# Nanobody design against a Verrucomicrobiaceae antibiotic biosynthesis monooxygenase

A lysine on one strand of this site offers a binder three things: a positive charge, a long hydrocarbon stem and a chance to hydrogen bond. It belongs to the target, an antibiotic biosynthesis monooxygenase from Verrucomicrobiaceae. The other strand residues of the site are mostly nonpolar, while the helices add several charges.

Target sequence: MISLLITVEVDPTRVDEFIAYITEEAADARTKEPGCRRFEISQSIDTPNHFSLAEAYDDLEALEAHRNTPHFILFKERASNGLILNKTAILGNIIDS

Starting binder, a 124-residue nanobody (VHH): QVQLQQSGGGLVQAGGSLRLSCAASGRTSRIYNTGWFRQAPGKEREFVGGIARIEDVTTYADSVRGRFTISRDDAKATVYLQMNSLKPEDTAVYYCATSSRLQPTTRAEDFSIWGQGTQVTVSS

A model of the two together, with the target as the first chain:
């Protein structure tokens, strides 16, 4: 089982737009992807345009399947044109949960 | 095996733009990072920017941030480097390279497959 930990910095004038898009994507991932084990969204307490995404997948094949889903492709399209200012990602093996 | 074919270099005046292409063929499913590096005469090869398969994370060297943009076309297995507001200091041979390391990386030693190089010359 693998984890994908993401940080996202969003255009501060479009925070509510991002929340709408990412909550729809997270619900789709959890309900439509048998290989998706976690998709949790957190908003920074002090910096409201900063978010973290805690995702988990069965394996790398499941993560590749996620990348090719229609709902993820739709999210990427919606998040284009400057909505996301910065993003980081850490891919890890889950060794304790 | 993976092969990389570069194109799009040339001579341009300062302030101009160029787009470099890095087309991959072969076992492209093992490509998790594509990076652009450059080397000017008498200097060490330096990282310019990269794109990871994981979340399409892009990373740029400070010297090019805001001027260069990396994109990927999965259907063509091709990564592009769009270079805008070019300066004479950007004159170098540009190399694309790929890595099978899963984590986003900017370190040249993590890249095992390299393109042939493309000359970019920016005149004042």
């Amino acid at each position: 089982m693998i984890s994908l930990l993401i940080t996202v910095e969003v255009d501060p004038t479009r925070v509510d737009e991002f929340i709408a898009y990412i909550t729809e994507e997270a619900a789709d991932a959890r309900t439509k992807e048998p290989g998706c084990r976690r998709f949790e969204i957190s908003q920074s307490i002090d910096t409201p345009n900063h978010f973290s995404l805690a995702e988990a997948y069965d394996d790398l094949e499941a993560l590749e399947a996620h990348r090719n889903t229609p709902h993820f492709i739709l999210f990427k399209e919606r998040a284009s044109n400057g909505l996301i200012l910065n993003k980081t990602a850490i891919l890890g093996n889950i060794i304790d949960s | 095996q993976v092969q990389l074919q570069q194109s799009g270099g040339g001579l341009v005046q300062a302030g101009g733009s160029l787009r470099l292409s890095c087309a991959a063929s072969g076992r492209t499913s093992r490509i998790y990072n594509t990076g652009w590096f450059r080397q000017a005469p008498g200097k060490e090869r330096e990282f310019v920017g990269g794109i990871a398969r994981i979340e399409d994370v892009t990373t740029y060297a400070d010297s090019v941030r805001g001027r260069f943009t990396i994109s990927r076309d999965d259907a063509k297995a091709t990564v592009y480097l769009q270079m805008n507001s070019l300066k004479p200091e950007d004159t170098a041979v540009y190399y694309c390279a790929t890595s099978s390391r899963l984590q986003p990386t900017t370190r040249a030693e993590d890249f095992s497959i390299w393109g042939q190089g493309t000359q970019v010359t920016v005149s004042s």

Nothing here is measured; structures and binding effects alike are computational predictions. Numbering is sequential along each chain and follows no antibody scheme. Each candidate is made from and compared with the reference, the best design so far.

Initially, binder Arg53, Glu55 and Asp56 in CDR2 form salt bridges with the target, and Val57 rests against that lysine, target Lys87. In CDR3, binder Leu102 and Gln103 meet the surface around target Leu91.

## 1. Glu55 to Asp, Gln103 to Ser

For the variant with Glu55 to Asp and Gln103 to Ser, predicted affinity declines sharply. In the reference, binder Glu55 lies against target Leu4, Ile6, Lys87 and Ala89, making a salt bridge and a backbone hydrogen bond with Lys87. Binder Gln103 hydrogen bonds to the backbone of target Ala89 and Leu91. Shorter side chains may fail to reach these partners, but the candidate has no reliable placement to confirm this.

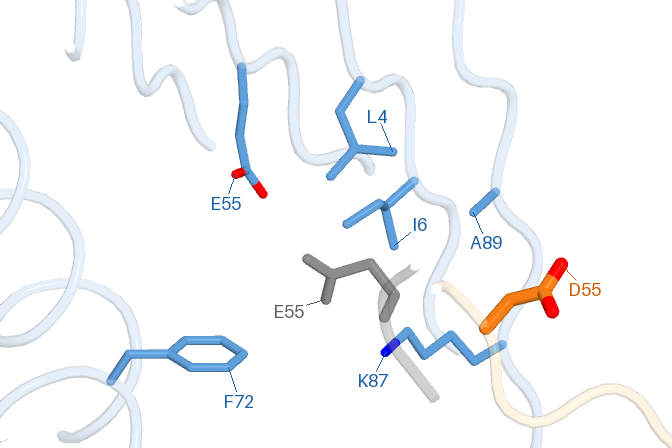
Binder Glu55 to Asp near target Leu4, Ile6 and Lys87, with the old side chain gray, the new one orange and target residues blue. These views use one predicted model apiece and draw its polar contacts as dashes; some don't hold up in repeat predictions, and the text doesn't count them.

## 2. Ile54 to Asn, Val57 to Phe

Ile54 to Asn with Val57 to Phe makes the binder far inferior to the reference in predicted binding. Binder Ile54 grazes target Leu4, Leu63, Ala89 and Leu91 before the edit, and Val57 leans on target Lys87. No dependable binding mode emerges afterward. A polar amide in nonpolar surroundings could be responsible, as could the bulky ring.

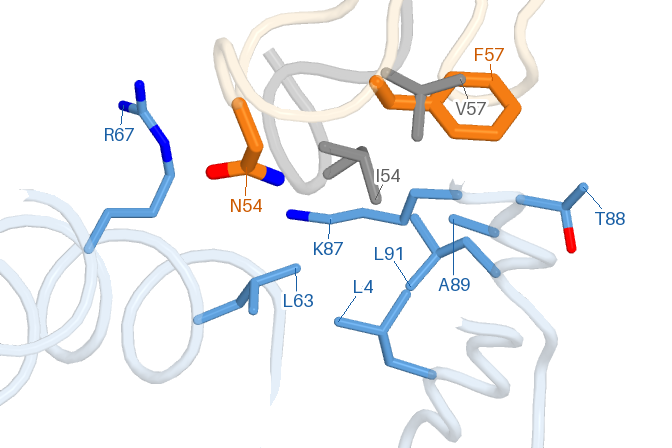
Binder Ile54 to Asn and Val57 to Phe, overlaid on the earlier pose, near target Leu4, Leu63 and Lys87.

## 3. Arg53 to Tyr, Glu55 to Gln

As a result of Arg53 to Tyr and Glu55 to Gln, some predicted affinity is lost. Binder Arg53 forms a salt bridge with target Glu64, as binder Glu55 does with target Lys87. Neutral replacements cannot keep either charge pair, which may explain the decline, although their own contacts are uncertain.

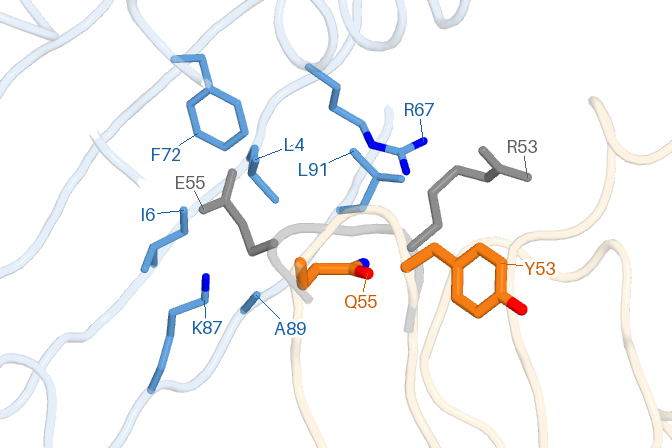
Binder Arg53 to Tyr and Glu55 to Gln, with target Arg67, Phe72 and Lys87.

## 4. Arg53 to Gln, Gln103 to Leu

With Arg53 to Gln and Gln103 to Leu, the binder is predicted to bind much less tightly. Besides pairing with target Glu64, binder Arg53 lies along target Arg67 and shares a backbone hydrogen bond with it, despite their like charges. Glutamine gives up the charge at 53, and a leucine side chain at 103 cannot hydrogen bond to the target strand. Either loss may matter; the new complex is too uncertain to interpret.

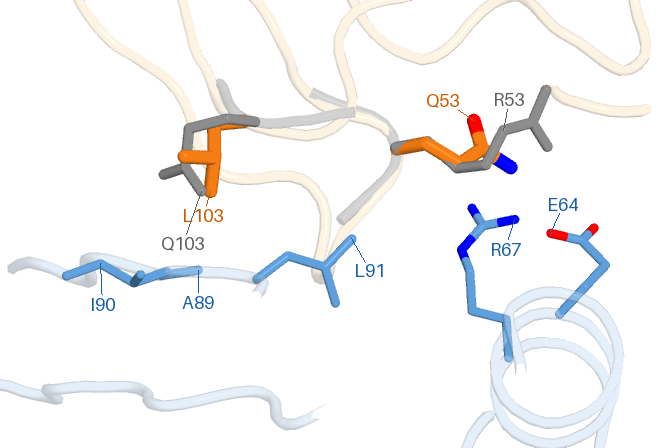
Binder Arg53 to Gln and Gln103 to Leu, overlaid on the earlier pose, near target Glu64, Arg67 and Leu91.

## 5. Leu102 to Trp, Gln103 to Ile

Carrying Leu102 to Trp and Gln103 to Ile, the binder is greatly impaired in modelled binding. In the reference, binder Leu102 nestles against target Leu60 and Leu91. Tryptophan may crowd those leucines, while isoleucine removes the amide that bonds to the target backbone. The candidate finds no convincing position on the target.

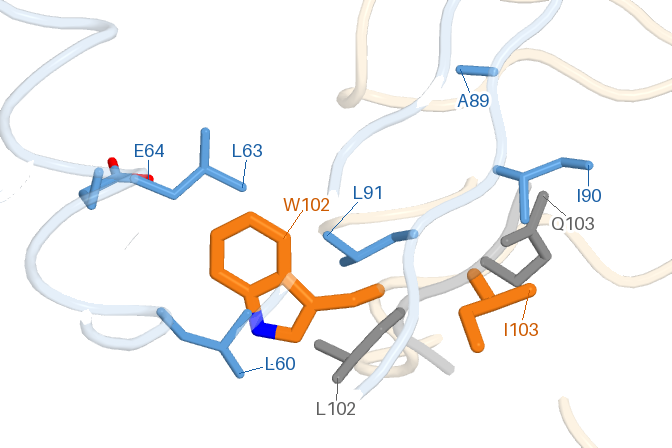
Binder Leu102 to Trp and Gln103 to Ile beside target Leu60, Ile90 and Leu91.

## 6. Glu55 to Tyr

For the Glu55 to Tyr variant, computed affinity declines. Binder Glu55 sits near the target's own Glu55, so a neutral residue could in principle relieve repulsion. This single edit suggests that the glutamate's fit and its bridge to target Lys87 are worth more than that relief. Where the tyrosine settles is unclear.

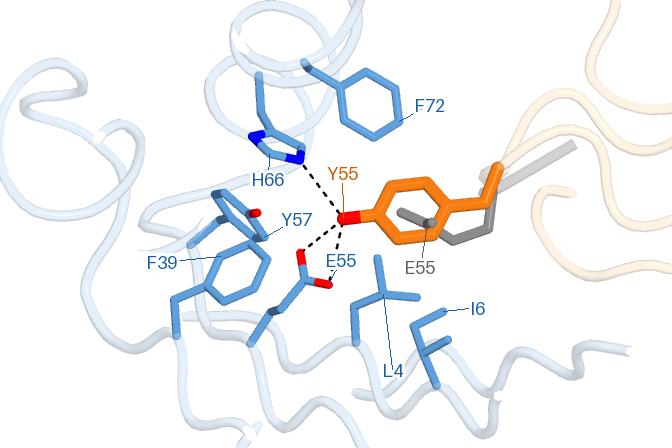
Binder Glu55 to Tyr among target Leu4, Ile6, Glu55 and Phe72.

## 7. Val57 to Tyr

In terms of binding the target, Val57 to Tyr is expected to leave the binder far inferior to the reference. The compact valine rests on target Lys87, whereas the tyrosine variant cannot be placed with confidence. Together with candidate 2, this suggests that an aromatic ring fits poorly here.

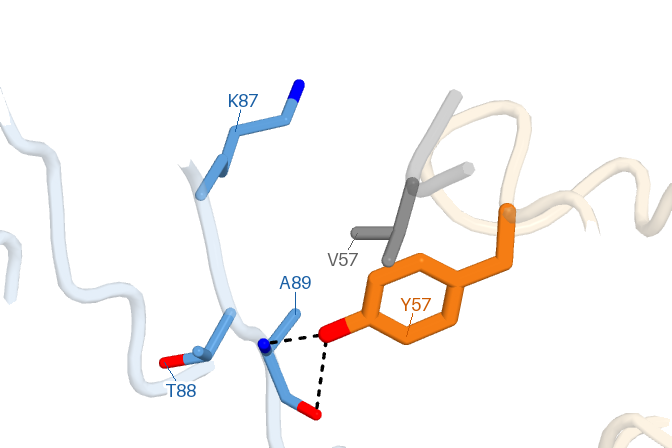
Binder Val57 to Tyr beside target Lys87, Thr88 and Ala89.

## 8. Arg53 to Glu, Gln103 to Trp

As a result of Arg53 to Glu and Gln103 to Trp, much predicted affinity is lost. In the reference geometry, the first edit would set an acid against target Glu64, turning attraction into repulsion. The second replaces the amide that bonds to target Ala89 and Leu91 with a large ring. Both explanations remain inferences, since no trustworthy complex results.

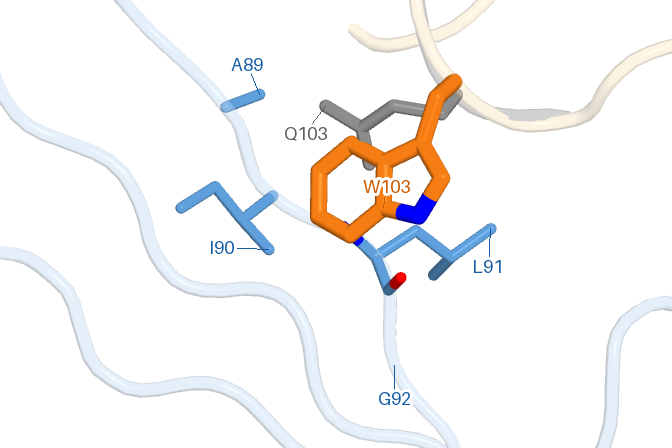
Binder Gln103 to Trp, overlaid on the earlier pose, along target Ala89 through Gly92.

## 9. Val57 to Asp

With Val57 to Asp, the modelled binder appears to bind much less tightly. An acid might seem a natural partner for target Lys87, but binder Glu55 already pairs with it, and valine offers nonpolar contact. Aspartate probably sacrifices that contact while putting a third consecutive acid into CDR2. Its actual partners are unresolved.

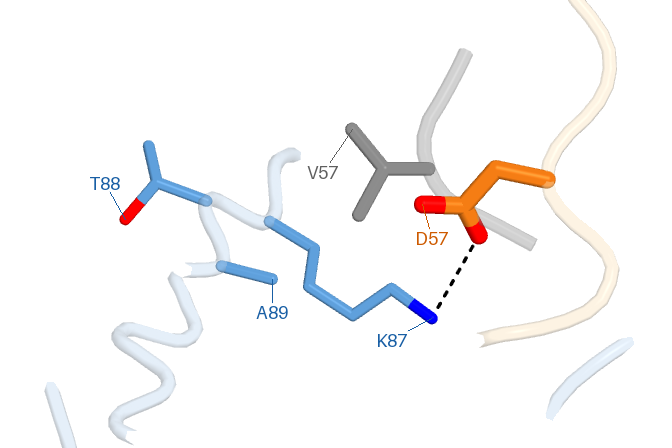
Binder Val57 to Asp near target Lys87, Thr88 and Ala89.

## 10. Asp56 to Arg, Leu102 to Glu

Carrying Asp56 to Arg and Leu102 to Glu, the binder is severely impaired in predicted binding. Binder Asp56 bridges to both target Arg67 and Lys76, so arginine would face positive charges. Glutamate at 102 would bring a charge against target Leu60 and Leu91. Either mismatch could explain why no clear binding mode appears.

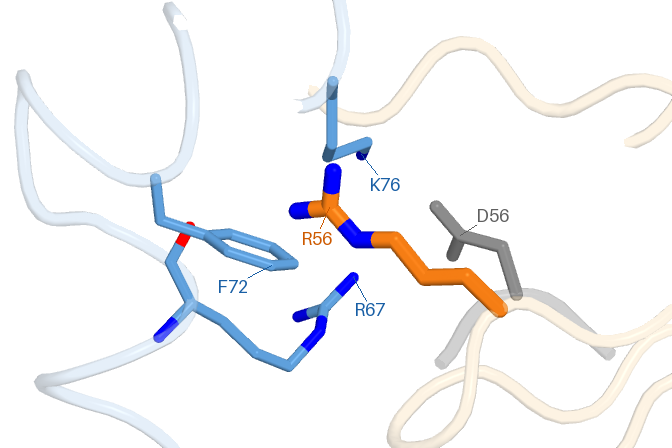
Binder Asp56 to Arg, overlaid on the earlier pose, near target Arg67, Phe72 and Lys76.

## 11. Tyr32 to Arg, Asp56 to Val

For the variant with Tyr32 to Arg and Asp56 to Val, predicted affinity falls steeply. Binder Tyr32, in CDR1, has no lasting target contact, so losing the bridges from Asp56 to target Arg67 and Lys76 is the simpler explanation. The new arrangement is uncertain, however, and an indirect effect of position 32 is possible. The starting design remains the reference.

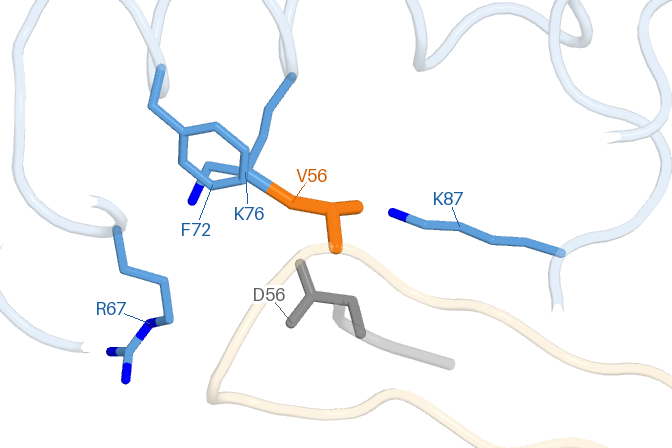
Binder Asp56 to Val near target Arg67, Lys76 and Lys87.

## 12. Arg30 to Ser, Thr58 to Leu

Arg30 to Ser with Thr58 to Leu makes the binder superior to the reference in predicted binding. Neither position 30 in CDR1 nor position 58 in CDR2 touches the target consistently, before or after, so the contacts do not explain the gain. Both edits carry forward into the new reference.

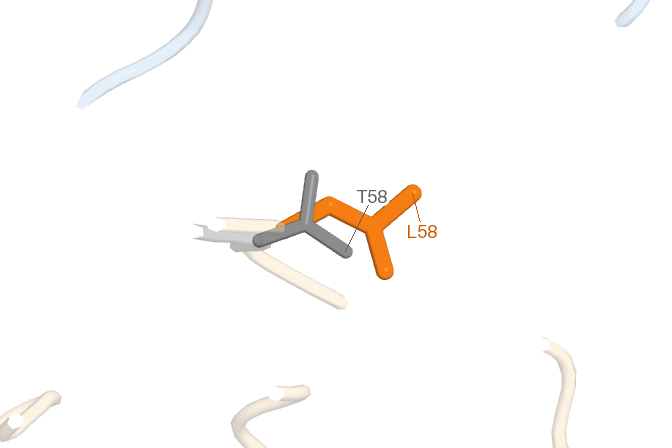
Binder Thr58 to Leu, with no target residue close enough to draw.

## 13. Val57 to Ile, Leu102 to His

As a result of Val57 to Ile and Leu102 to His, predicted affinity is gained. In the current reference, binder Val57 only brushes target Lys87 and Ala89; isoleucine, one carbon larger and still branched, sits against target Thr88 and Ala89. Binder His102 keeps the leucine's contacts with target Leu60 and Leu91. Fuller packing at 57 is a plausible cause, but the edits are not tested separately. Both are kept in the reference.

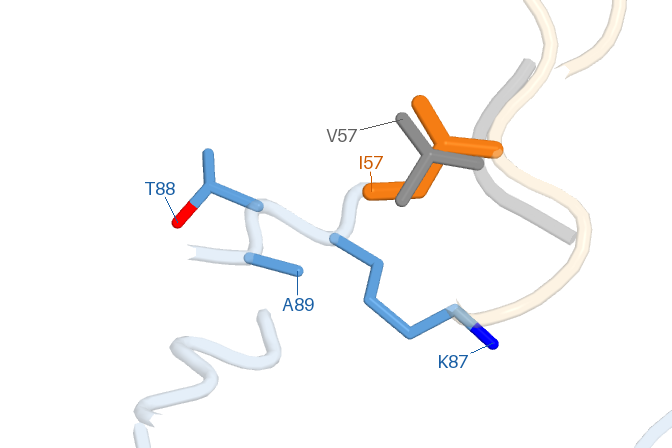
Binder Val57 to Ile alongside target Lys87, Thr88 and Ala89.

## 14. Gln103 to Asn

With Gln103 to Asn, the binder is predicted to bind more tightly. The glutamine contacts target Ile90 and hydrogen bonds to the backbone of Ala89 and Leu91. Asparagine, one methylene shorter, gives up the Ala89 bond, keeps the Leu91 bond and fits against both Ile90 and Leu91. Binder Ile54 also gains packing against target Ala89. The shorter amide may let the surfaces sit more snugly, outweighing the lost bond. This candidate becomes the reference.

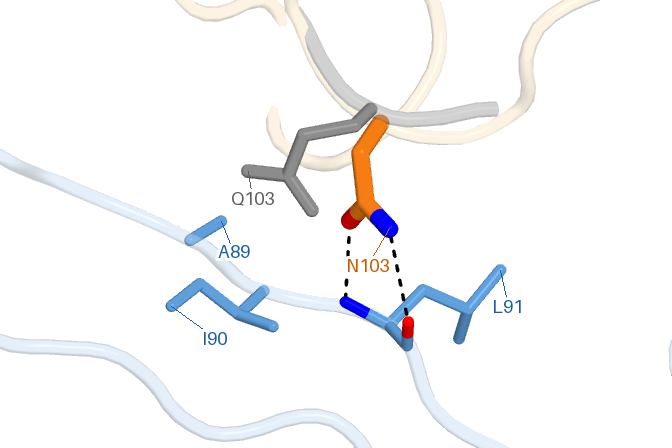
Binder Gln103 to Asn beside target Ala89, Ile90 and Leu91.

## 15. Ser30 to Arg, Asn103 to Thr

Carrying Ser30 to Arg and Asn103 to Thr, the binder is heavily impaired in computed binding. Binder Thr103 merely skims target Leu91, losing the backbone hydrogen bond and the contact with Ile90. The restored Arg30 still has no regular target partner. Elsewhere, binder Arg53 gains a backbone hydrogen bond with target Arg67, while binder Glu55 loses its packing against target Leu4. The losses at 103 offer the clearest explanation, though position 30 may contribute.

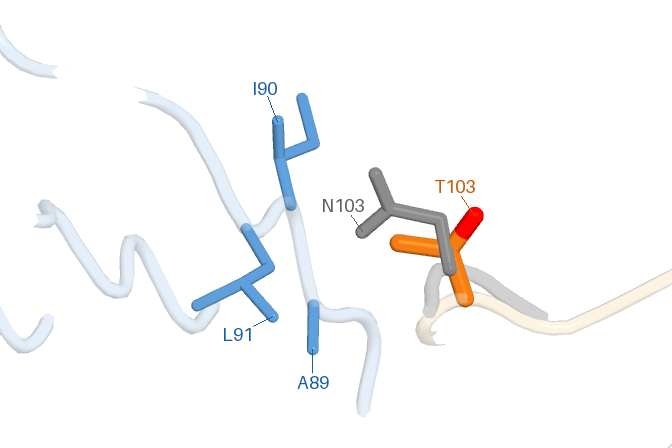
Binder Asn103 to Thr near target Ala89, Ile90 and Leu91.

## 16. Asn103 to Leu, Pro104 to Ile

For the variant with Asn103 to Leu and Pro104 to Ile, modelled affinity drops sharply. Binder Leu103 still meets target Leu91, but without the hydrogen bond or the Ile90 contact, and binder Ile54 loses its close fit to target Ala89. Position 104 only grazes Ala89 with either residue. Nonpolar contact at 103 seems a poor substitute for the amide, and removing proline may also loosen CDR3.

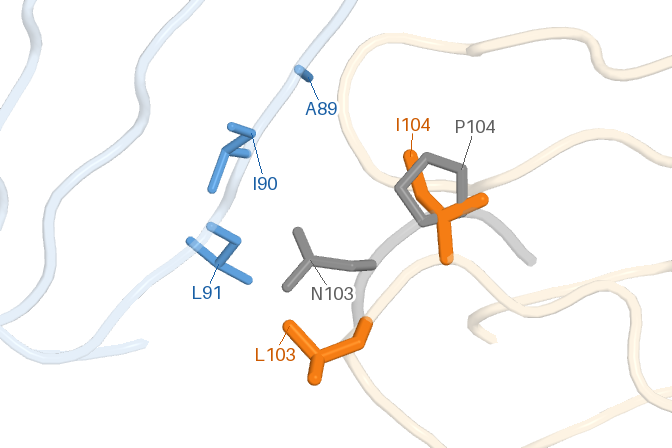
Binder Asn103 to Leu and Pro104 to Ile along target Ala89, Ile90 and Leu91.

## 17. Glu55 to Gln, Ile57 to Lys

Glu55 to Gln with Ile57 to Lys is expected to make binding far inferior to that of the reference. Binder Gln55 retains only target Ala89, losing Leu4, Ile6 and both polar links to Lys87. Binder Ile57 lies across target Lys87, Thr88 and Ala89 in the reference, whereas Lys57 holds no stable contact.

The binder also shifts. Its Ser29 meets target Glu64, its Ile54 trades target Ala89 and Leu91 for Leu63 and Arg67, and its Asn103 loses packing against target Leu91. Removing an acid and adding a base near target Lys87 plausibly pushes CDR2 away from the strand.

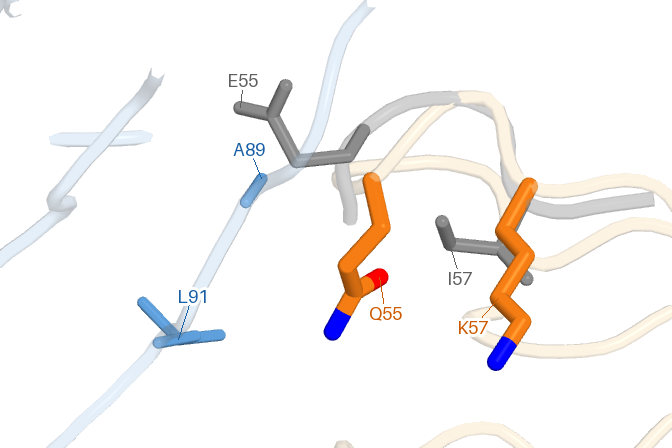
Binder Glu55 to Gln and Ile57 to Lys, with the old binder overlaid on the new pose, near target Ala89 and Leu91.

## 18. Tyr32 to Phe, Asn103 to Phe

As a result of Tyr32 to Phe and Asn103 to Phe, a great deal of predicted affinity is lost. Binder Tyr32 has no persistent target contact, while Asn103 engages target Ile90 and Leu91. A phenyl ring cannot supply the bond to the Leu91 backbone and may be too large. Without a credible complex, the cause stays tentative.

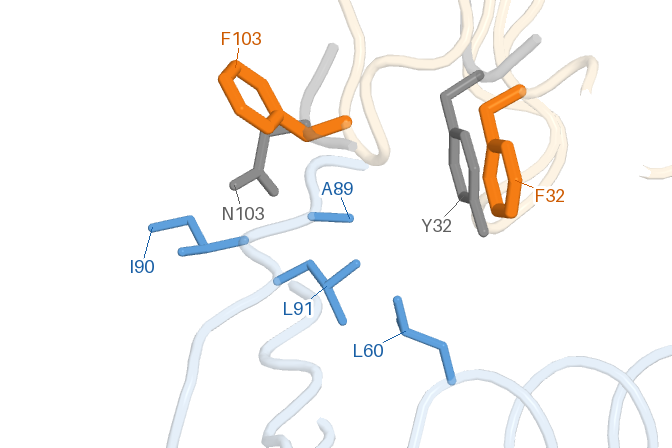
Binder Tyr32 to Phe and Asn103 to Phe, with target Leu60, Ile90 and Leu91.

## The final design

Candidate 14 is the best overall and is predicted to bind far better than the start. It carries Arg30 to Ser, Val57 to Ile, Thr58 to Leu, Leu102 to His and Gln103 to Asn. Confidence in its modelled interface is moderate.

Final sequence: QVQLQQSGGGLVQAGGSLRLSCAASGRTSSIYNTGWFRQAPGKEREFVGGIARIEDILTYADSVRGRFTISRDDAKATVYLQMNSLKPEDTAVYYCATSSRHNPTTRAEDFSIWGQGTQVTVSS

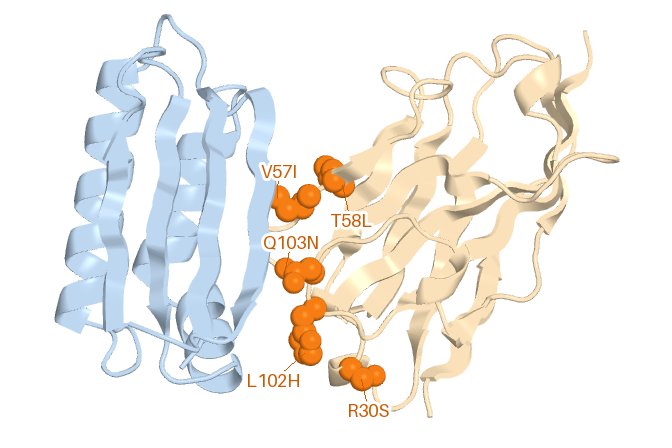
The whole final complex, with the target pale blue, the binder pale orange and side chains that differ from the start as orange spheres.

## What this target wants from a binder

The predictions favor complementary charges in CDR2: binder Arg53 opposite target Glu64, binder Glu55 reaching target Lys87, and binder Asp56 pairing with target Arg67 and Lys76. Of these, only position 55 is tested alone. They also favor branched, nonpolar side chains nearby, with binder Ile54 against target Leu4, Ala89 and Leu91, and binder Ile57 along target Lys87 through Ala89.

In CDR3, the favored residue at 103 is asparagine, a short amide that hydrogen bonds to the target Leu91 backbone while lying against Ile90 and Leu91. At binder position 102, both leucine and histidine fit against target Leu60 and Leu91. Binder Ser30 and Leu58 help as a pair, for reasons the contacts do not reveal.

The predictions disfavor tyrosine at binder position 55 and tyrosine or aspartate at 57. Less directly, through paired edits, they argue against neutralizing or reversing the CDR2 charges, asparagine at 54, phenylalanine or lysine at 57, tryptophan or glutamate at 102, and giving up the amide at 103.